The target was the ribosomal-processing cysteine protease Prp from Blautia.

Target sequence: MIHVRVHKNGIEMYGHAECSVNGQDIVCAAISALTCSLINSLSDLAMENIRQETGSGMTVIAWQKLTDKGKLLVDSWYLSLLDINREYNCIKFI

Starting nanobody, numbered sequentially along the chain: QVQLVESGGGLVQPGGSLRLSCAASGFTISSYMMTWVRQAPGKGPEWIAVIRKSGITHRTDSTKGRFTISRDNAKNTLYLQMTSLKPEDTALYYCAKIDHITSFGGKDYRGPGTQVTVSS

This is the structural model for those sequences.
Amino acid sequence: MIHVRVHKNGIEMYGHAECSVNGQDIVCAAISALTCSLINSLSDLAMENIRQETGSGMTVIAWQKLTDKGKLLVDSWYLSLLDINREYNCIKFI
Amino acid sequence: QVQLVESGGGLVQPGGSLRLSCAASGFTISSYMMTWVRQAPGKGPEWIAVIRKSGITHRTDSTKGRFTISRDNAKNTLYLQMTSLKPEDTALYYCAKIDHITSFGGKDYRGPGTQVTVSS
């Protein structure tokens, strides 16, 4: 189960996809790619000043304030996670 | 200009059902992502369910599938069908037009809410 928390100053993610369906590795890879894309897009496209920390089974992205572009990118990422979870049921949004 | 008015709350026994309504004016609900959120005493706001422009819905795991969001576009009205109600569902329930999905940006347009109390 991957836990995802979004708040006004950042994103916190922990855990692994331990879903009951085949394709667990594919789900982890998809979430990692979407999160990496979000980090890069926030920095390079929205020009946000973000900090990131990545450890085993944990990802933290932090900011003080996002512009409208940054908020849109976070929303796009969140929608993708909702769609993945609708099929695989391996994300808990907290 | 934009207004959301919730109704249908009240006192209900455990195991009961309620349907909440959210009448919208000043905009067309089918053109936006809409949500139901609740706030229980001593807790922060918790999103319950969202309906996307396409009609696809998502709901929180905490209600264990007992609550269903829907809309009637002809009446410009959003609904939350609640079943198998429990005392822990006691909260103020309100609808919102989402500008942003995430909690930090998505609640500029909400109604005053309708109280649901689940008690013997």

All structures and effects on binding described here were predicted, not measured, and may be mistaken.

Round 1 tried R52F+S103T. The binder's Arg52, in CDR2, lay against the target's Leu79 and formed a salt bridge with its Asp83, while Ser103, in CDR3, had no stable partner. The variant scored far below the parent sequence and could not be reliably placed on the target. Phenylalanine cannot form a salt bridge, which may have contributed.

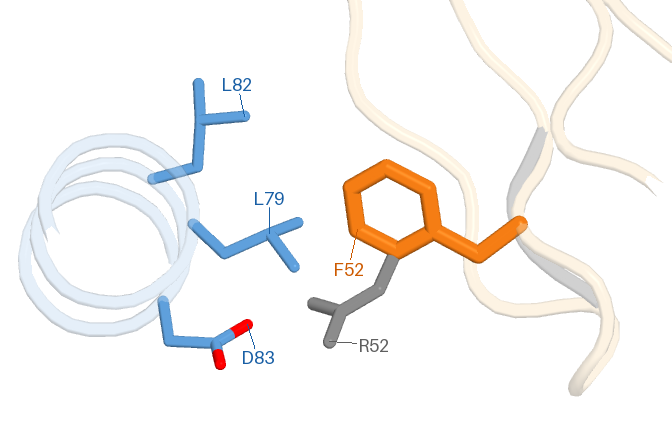
R52F overlaid on the parent's pose, with the old side chain gray, the new one orange and target Leu79, Leu82 and Asp83 blue. These views use one predicted model apiece and draw its polar contacts as dashes; some don't hold up in repeat predictions, and the text doesn't count them.

In round 2, I56W+D99R replaced CDR2's Ile56, which rested on target Arg86, and CDR3's Asp99, which grazed target Asp75. The pair was predicted to be very harmful. No dependable binding mode emerged, so either tryptophan's bulk or the charge reversal could have been responsible.

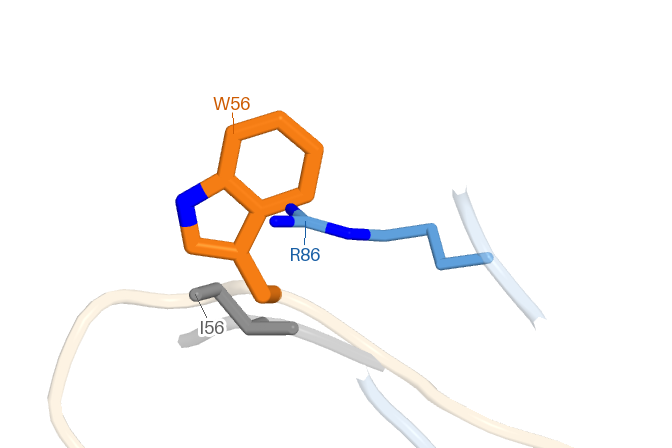
I56W beside target Arg86.

Round 3 combined I56D+H100W. Binder Ile56 touched target Arg86, and His100, in CDR3, met the target's Lys71 and hydrogen-bonded to its Asp75. These substitutions were expected to reduce affinity sharply. The new contacts were uncertain, but a large indole may have been unable to reproduce histidine's hydrogen-bond geometry.

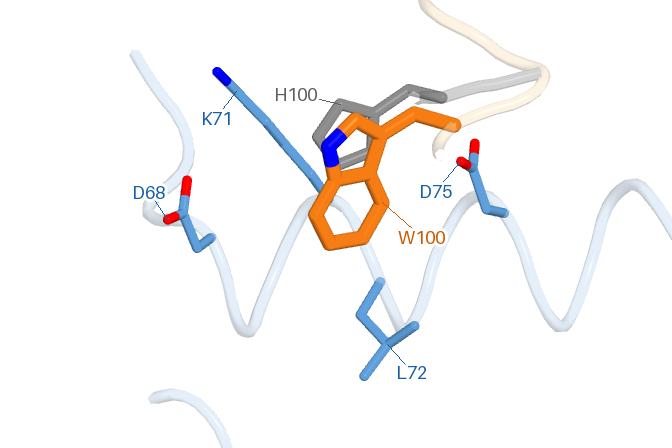
H100W among target Asp68, Lys71, Leu72 and Asp75.

D99S+T102N followed in round 4. In CDR3, Asp99 skimmed target Asp75, and Thr102 sat against target Val6 and Tyr78. The result fell far below the parent sequence, with no convincing placement. Asparagine lacks threonine's methyl group and perhaps suited those largely nonpolar neighbours less well.

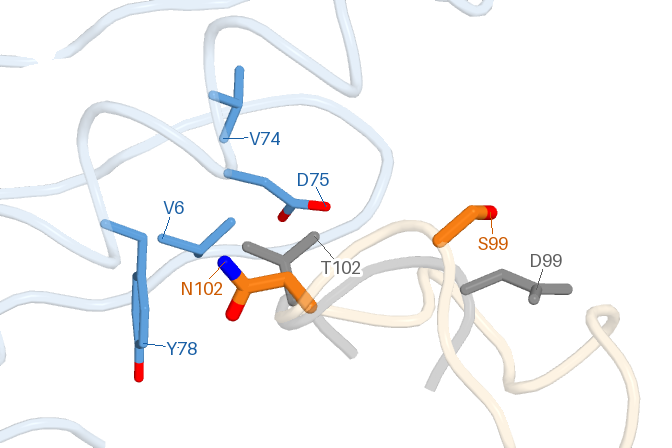
D99S+T102N with target Val6, Val74, Asp75 and Tyr78.

Round 5 made two CDR2 substitutions, R52Y+T57I. Binder Arg52 engaged target Leu79 and Asp83, whereas binder Thr57 only brushed target Arg86. This combination was predicted to be strongly harmful, and its orientation on the target was unresolved. As in round 1, an aromatic ring could not supply the charge that had paired with Asp83.

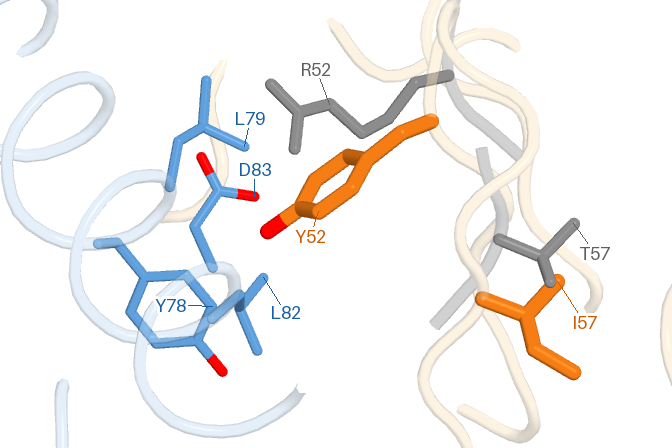
R52Y+T57I near target Tyr78, Leu79, Leu82 and Asp83.

Round 6 tested T57Q+F104R. Binder Thr57 scarcely reached target Arg86, but CDR3's Phe104 nestled among the target's Val6, His7, Lys8, Leu66, Lys71 and Val74. The variant scored below the parent sequence and gave no trustworthy complex. Arginine was plausibly a poor match for a hydrophobic patch flanked by lysines.

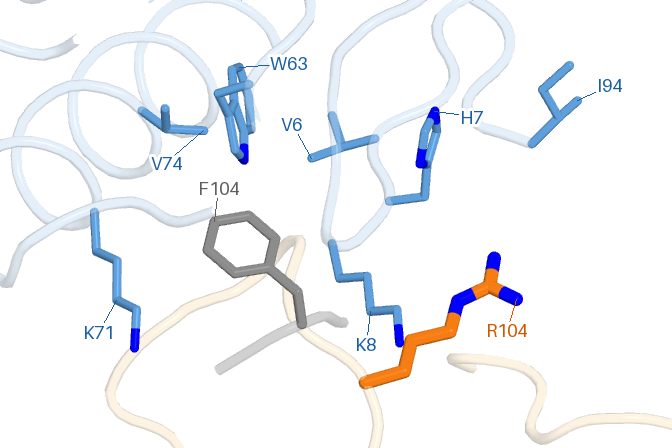
F104R overlaid on the parent's pose, near target Val6, His7, Lys8, Lys71 and Val74.

In round 7, T57I+S103R altered two peripheral binder residues: Thr57, at the edge of target Arg86, and Ser103, which had no consistent contact. The pair was expected to reduce affinity. The model could not settle on a placement, and the sparse original contacts did not explain the decline.

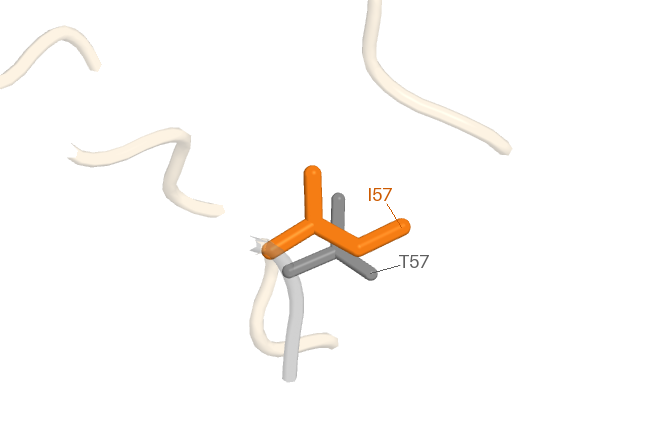
T57I, with no target residue near enough to be drawn.

Round 8 introduced R52K+H100W at the binder's Arg52, which met target Leu79 and Asp83, and its His100, which met target Lys71 and Asp75. Together they were predicted to be harmful, leaving the binding mode unclear. Lysine kept the positive charge, so its shorter reach, the larger ring at position 100, or both may have mattered.

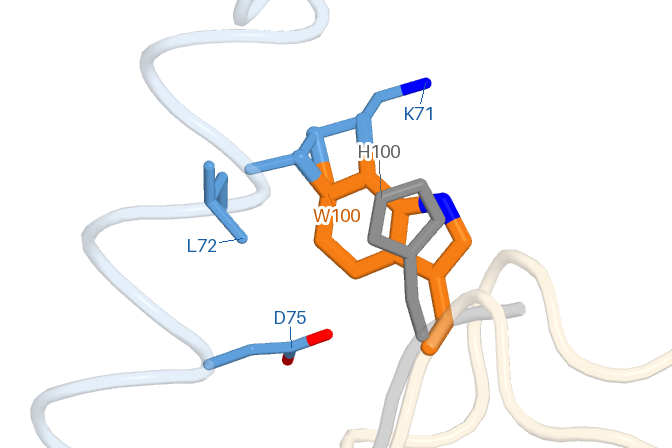
H100W beside target Lys71, Leu72 and Asp75.

Round 9, R52Q+D99L, exchanged two charged binder residues: Arg52, in contact with target Leu79 and Asp83, and Asp99, only just touching target Asp75. It scored below the parent sequence, and no new contacts could be assigned. Neutral glutamine can donate hydrogen bonds but cannot complete an ion pair, one possible cause.

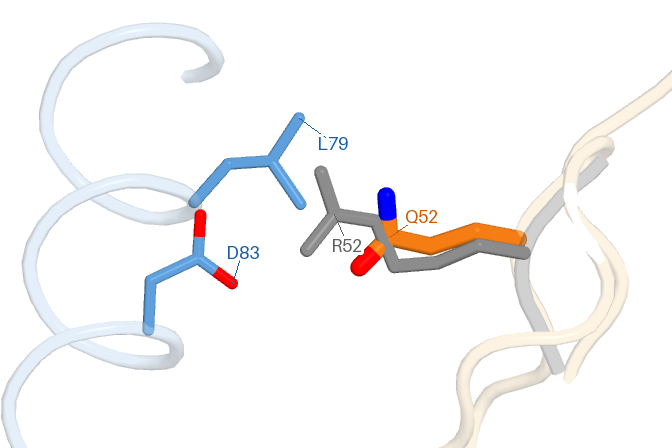
R52Q with target Leu79 and Asp83.

R52W+I56Y, in round 10, put aromatics into CDR2, where Arg52 had contacted target Leu79 and Asp83 and Ile56 had leaned on target Arg86. This was expected to reduce affinity, and the modelled complex was unreliable. Every replacement of Arg52 had accompanied a decline, suggesting a preference for arginine, although none was tested alone.

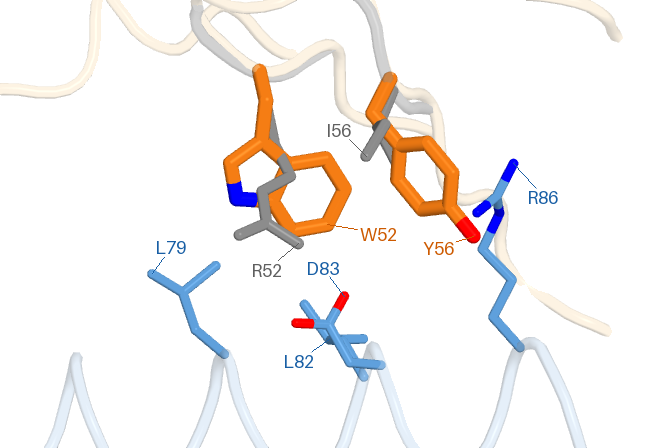
R52W+I56Y overlaid on the parent's pose, with target Leu79, Leu82, Asp83 and Arg86.

Round 11 tried H58D+S103E. His58, in CDR2, lay against target Leu82, while binder Ser103 lacked a regular partner. The variant scored far above the parent sequence and replaced it. Asp58 kept the Leu82 contact, pressed against target Arg86 and formed a salt bridge with it, and Glu103 formed another with target Lys71. Pairing acids with these basic residues probably drove the gain, though their shares could not be separated.

The binder also shifted. Its framework Trp47 reached target Phe93, its Thr57 backbone hydrogen-bonded to target Arg86, and its Ile101 traded target Leu79 for Val6. Binder Thr102 left target Val6 and Tyr78.

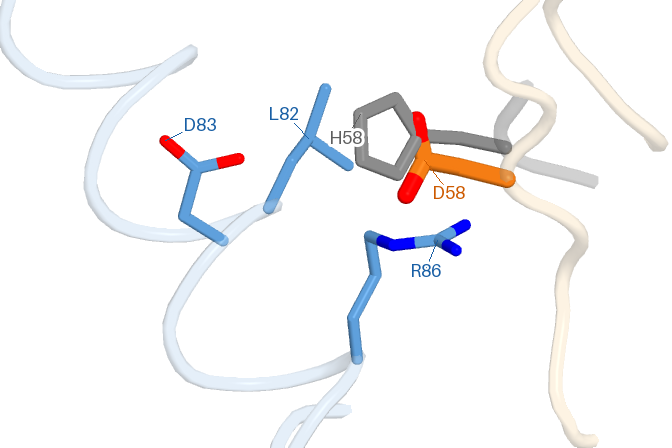
H58D with target Leu82, Asp83 and Arg86.

Round 12 applied H100D+I101V in CDR3. His100 touched target Lys71 and hydrogen-bonded to target Asp75, and Ile101 fitted against target Val6, Asp75 and Tyr78, with a backbone hydrogen bond to Asp75. The pair was predicted to be very harmful. Asp100 still touched Lys71 but brought a negative charge close to Asp75, and binder Glu103 lost its salt bridge. Val101 kept the backbone bond while exchanging target Val6 for Val74. Charge repulsion seemed a likely factor, possibly compounded by valine's smaller size.

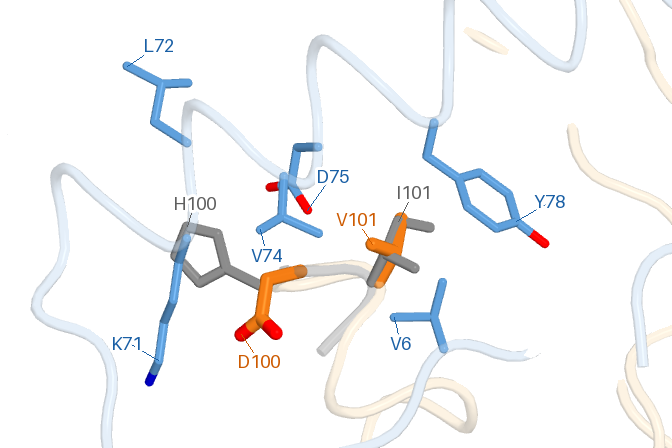
H100D+I101V among target Val6, Lys71, Val74, Asp75 and Tyr78.

In round 13, T102P+F104M changed binder Thr102, now against target Val74, and binder Phe104, which no longer held a stable contact. The substitutions were expected to reduce affinity greatly. Pro102 found no lasting partner, while Met104 reached target Lys71 and Val74. The binder moved, its Arg52 hydrogen-bonding to the backbone of target Leu79 and its Glu103 touching target Val6. However, its Trp47, Thr57 and Ile101 lost their respective links to target Phe93, Arg86 and Val6. Proline restricts the backbone and may have distorted CDR3.

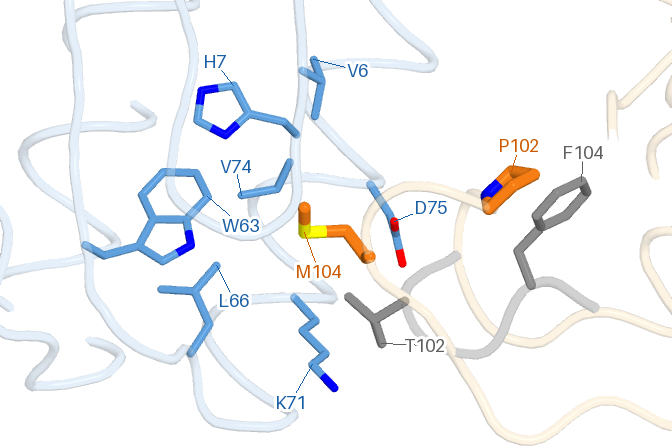
T102P+F104M, with the parent overlaid on the new pose, near target Val6, Leu66, Lys71 and Val74.

Round 14, G105Y+G106D, replaced two CDR3 glycines that made no persistent target contact. It was predicted to be helpful and became the parent sequence. Tyr105 merely grazed target Ile94 and Asp106 had no steady partner, so contacts explained little. Removing flexible glycines might have steadied the loop.

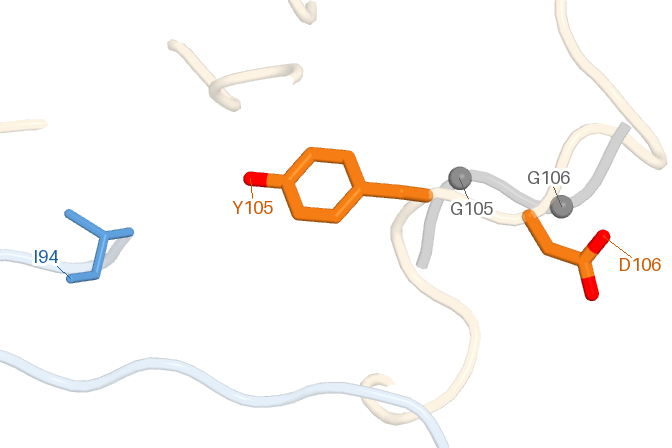
G105Y+G106D near target Ile94.

Round 15 tested I101A+Y105R. Binder Ile101 sat among target Val6, Asp75 and Tyr78, and binder Tyr105 brushed target Ile94. This variant scored below the parent sequence. Ala101 retained the backbone bond to Asp75 and the Tyr78 contact but no longer reached Val6. Arg105 hydrogen-bonded to the Ile94 backbone while lying against the like-charged target Arg5. Elsewhere, binder Asp61 gained a hydrogen bond to target Asn89, and binder Trp47 lost one to target Tyr78. Thinner packing and repulsion may have outweighed the new bonds.

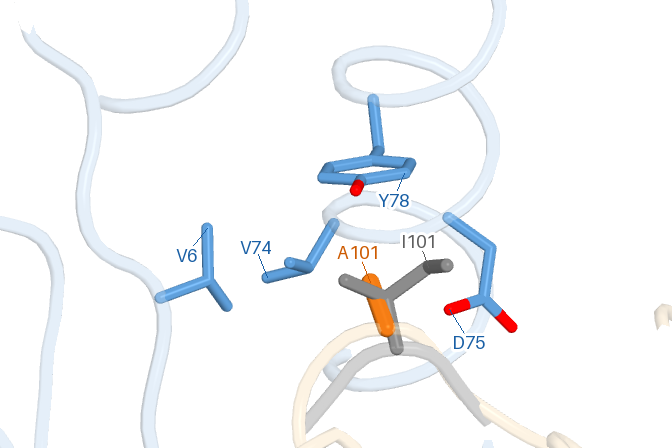
I101A with target Val6, Val74, Asp75 and Tyr78.

T57E+T102S came in round 16. The binder's Thr57 bonded through its backbone to target Arg86, and its Thr102 rested on target Val74. The pair was expected to reduce affinity. Glu57 kept the backbone bond without adding a salt bridge. Ser102 made a backbone-to-backbone hydrogen bond with target Lys8 but left Val74, and binder Trp47 lost its bond to target Tyr78. The missing methyl group at position 102 possibly loosened the fit.

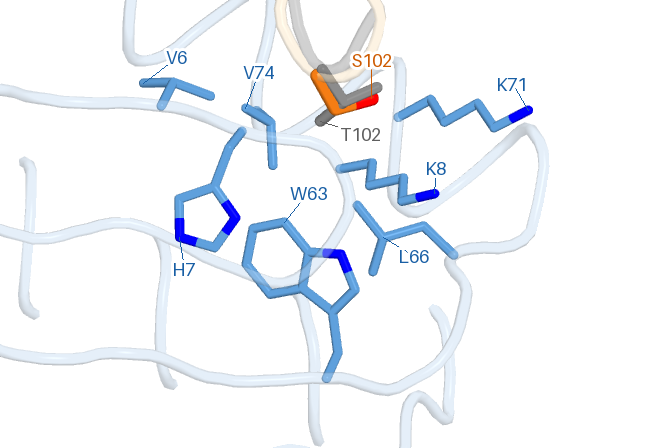
T102S near target Val6, His7, Lys8 and Val74.

Round 17 made T57V+E103L, where binder Thr57 had its backbone bond to target Arg86 and binder Glu103 paired with target Lys71. It scored far below the parent sequence. Val57 preserved the backbone bond, whereas Leu103 made no stable contact. The lost salt bridge was the likelier cause, though the substitutions were not separated.

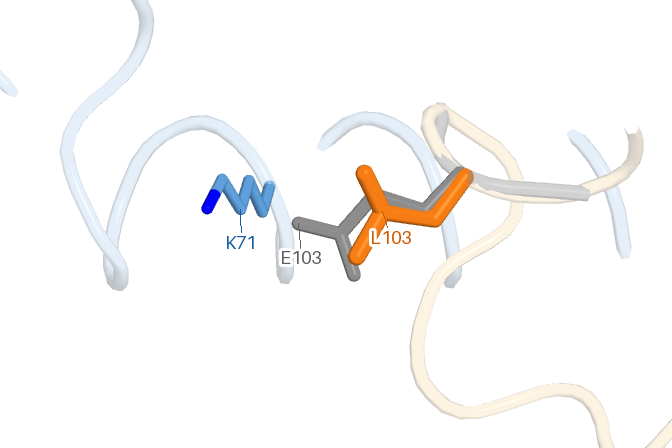
E103L beside target Lys71.

In round 18, D58T+D99E replaced binder Asp58, which touched target Leu82 and paired with target Arg86, and binder Asp99, on the fringe of target Asp75. The change was predicted to be harmful. Thr58 kept Leu82 but lacked the salt bridge, and Glu99 stayed marginal. Binder Val50 gained contact with Leu82, while binder Trp47 lost both that residue and its bond to target Tyr78. This pointed to the value of an acid at position 58.

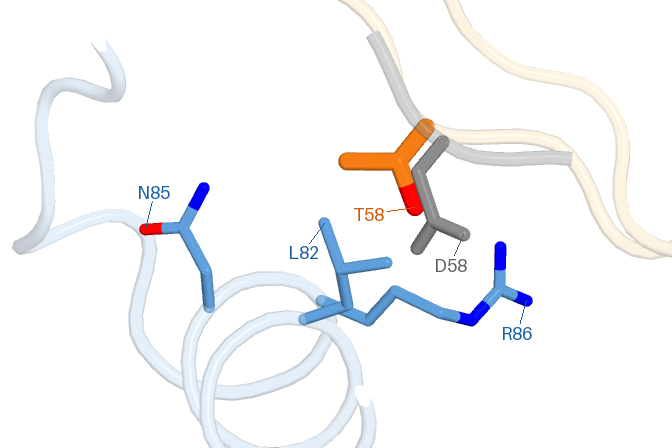
D58T with target Leu82, Asn85 and Arg86.

Round 19 tried V50I+F104M, in CDR2 and CDR3 respectively, where neither old residue consistently touched the target. The pair was expected to enhance affinity and was kept. Ile50 lightly brushed target Leu82, as Met104 did target Tyr78. Such faint contacts offered little explanation beyond a possibly snugger fit. Met104's presence here did suggest that proline had been the main problem in round 13.

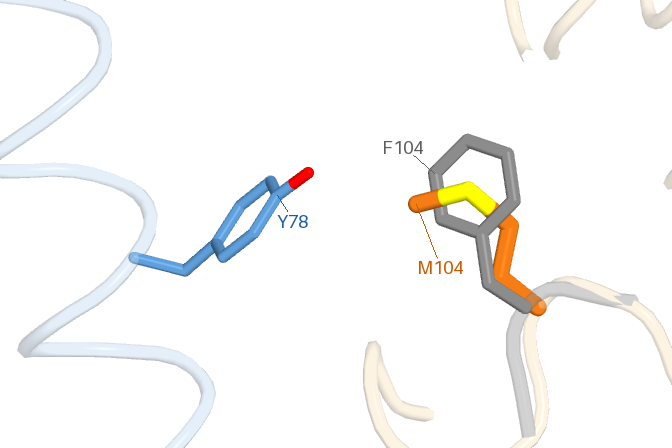
F104M beside target Tyr78.

The best design overall came from round 19 and carried V50I+H58D+S103E+F104M+G105Y+G106D. It scored far above the starting nanobody, and its interface was modelled with confidence.

Final sequence: QVQLVESGGGLVQPGGSLRLSCAASGFTISSYMMTWVRQAPGKGPEWIAIIRKSGITDRTDSTKGRFTISRDNAKNTLYLQMTSLKPEDTALYYCAKIDHITEMYDKDYRGPGTQVTVSS

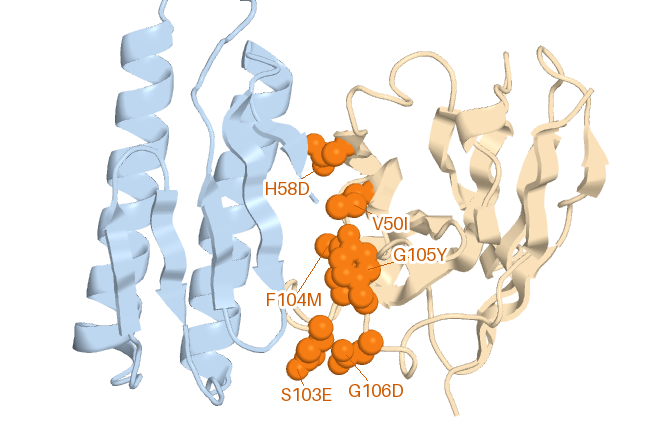
The final complex, with the target pale blue, the binder pale orange and side chains that differ from the start as orange spheres.

The predictions favored a binder that complemented the charges along the target's helical surface: arginine at binder position 52 for target Asp83, aspartate at 58 for target Arg86, and glutamate at 103 for target Lys71. Target Asp75 took hydrogen bonds from binder His100 and the backbone of binder Ile101. Further bonds joined the backbones of binder Thr57 and Thr102 to target Arg86 and Lys8, respectively.

Between these polar anchors, the models favored close nonpolar packing. The binder's Met33 covered target Leu79, and its Trp47 lay on target Leu82 and Phe93 while hydrogen-bonding to target Tyr78. In CDR3, isoleucine at 101 suited target Val6 and Tyr78, and threonine at 102 suited target Val74. Binder Ile50, Met104, Tyr105 and Asp106 were favored as pairs despite little direct contact.

Because every round changed two positions, the cautions remained inferences. The predictions argued against replacing binder Arg52, removing the acids at 58 or 103, putting tryptophan or aspartate at 100, shrinking Ile101, or exchanging Thr102, whether for proline, asparagine or serine. Aromatic or acidic residues at 56 also appeared only in lower-ranked variants, as did new like charges placed beside the target's Asp75 or Arg5.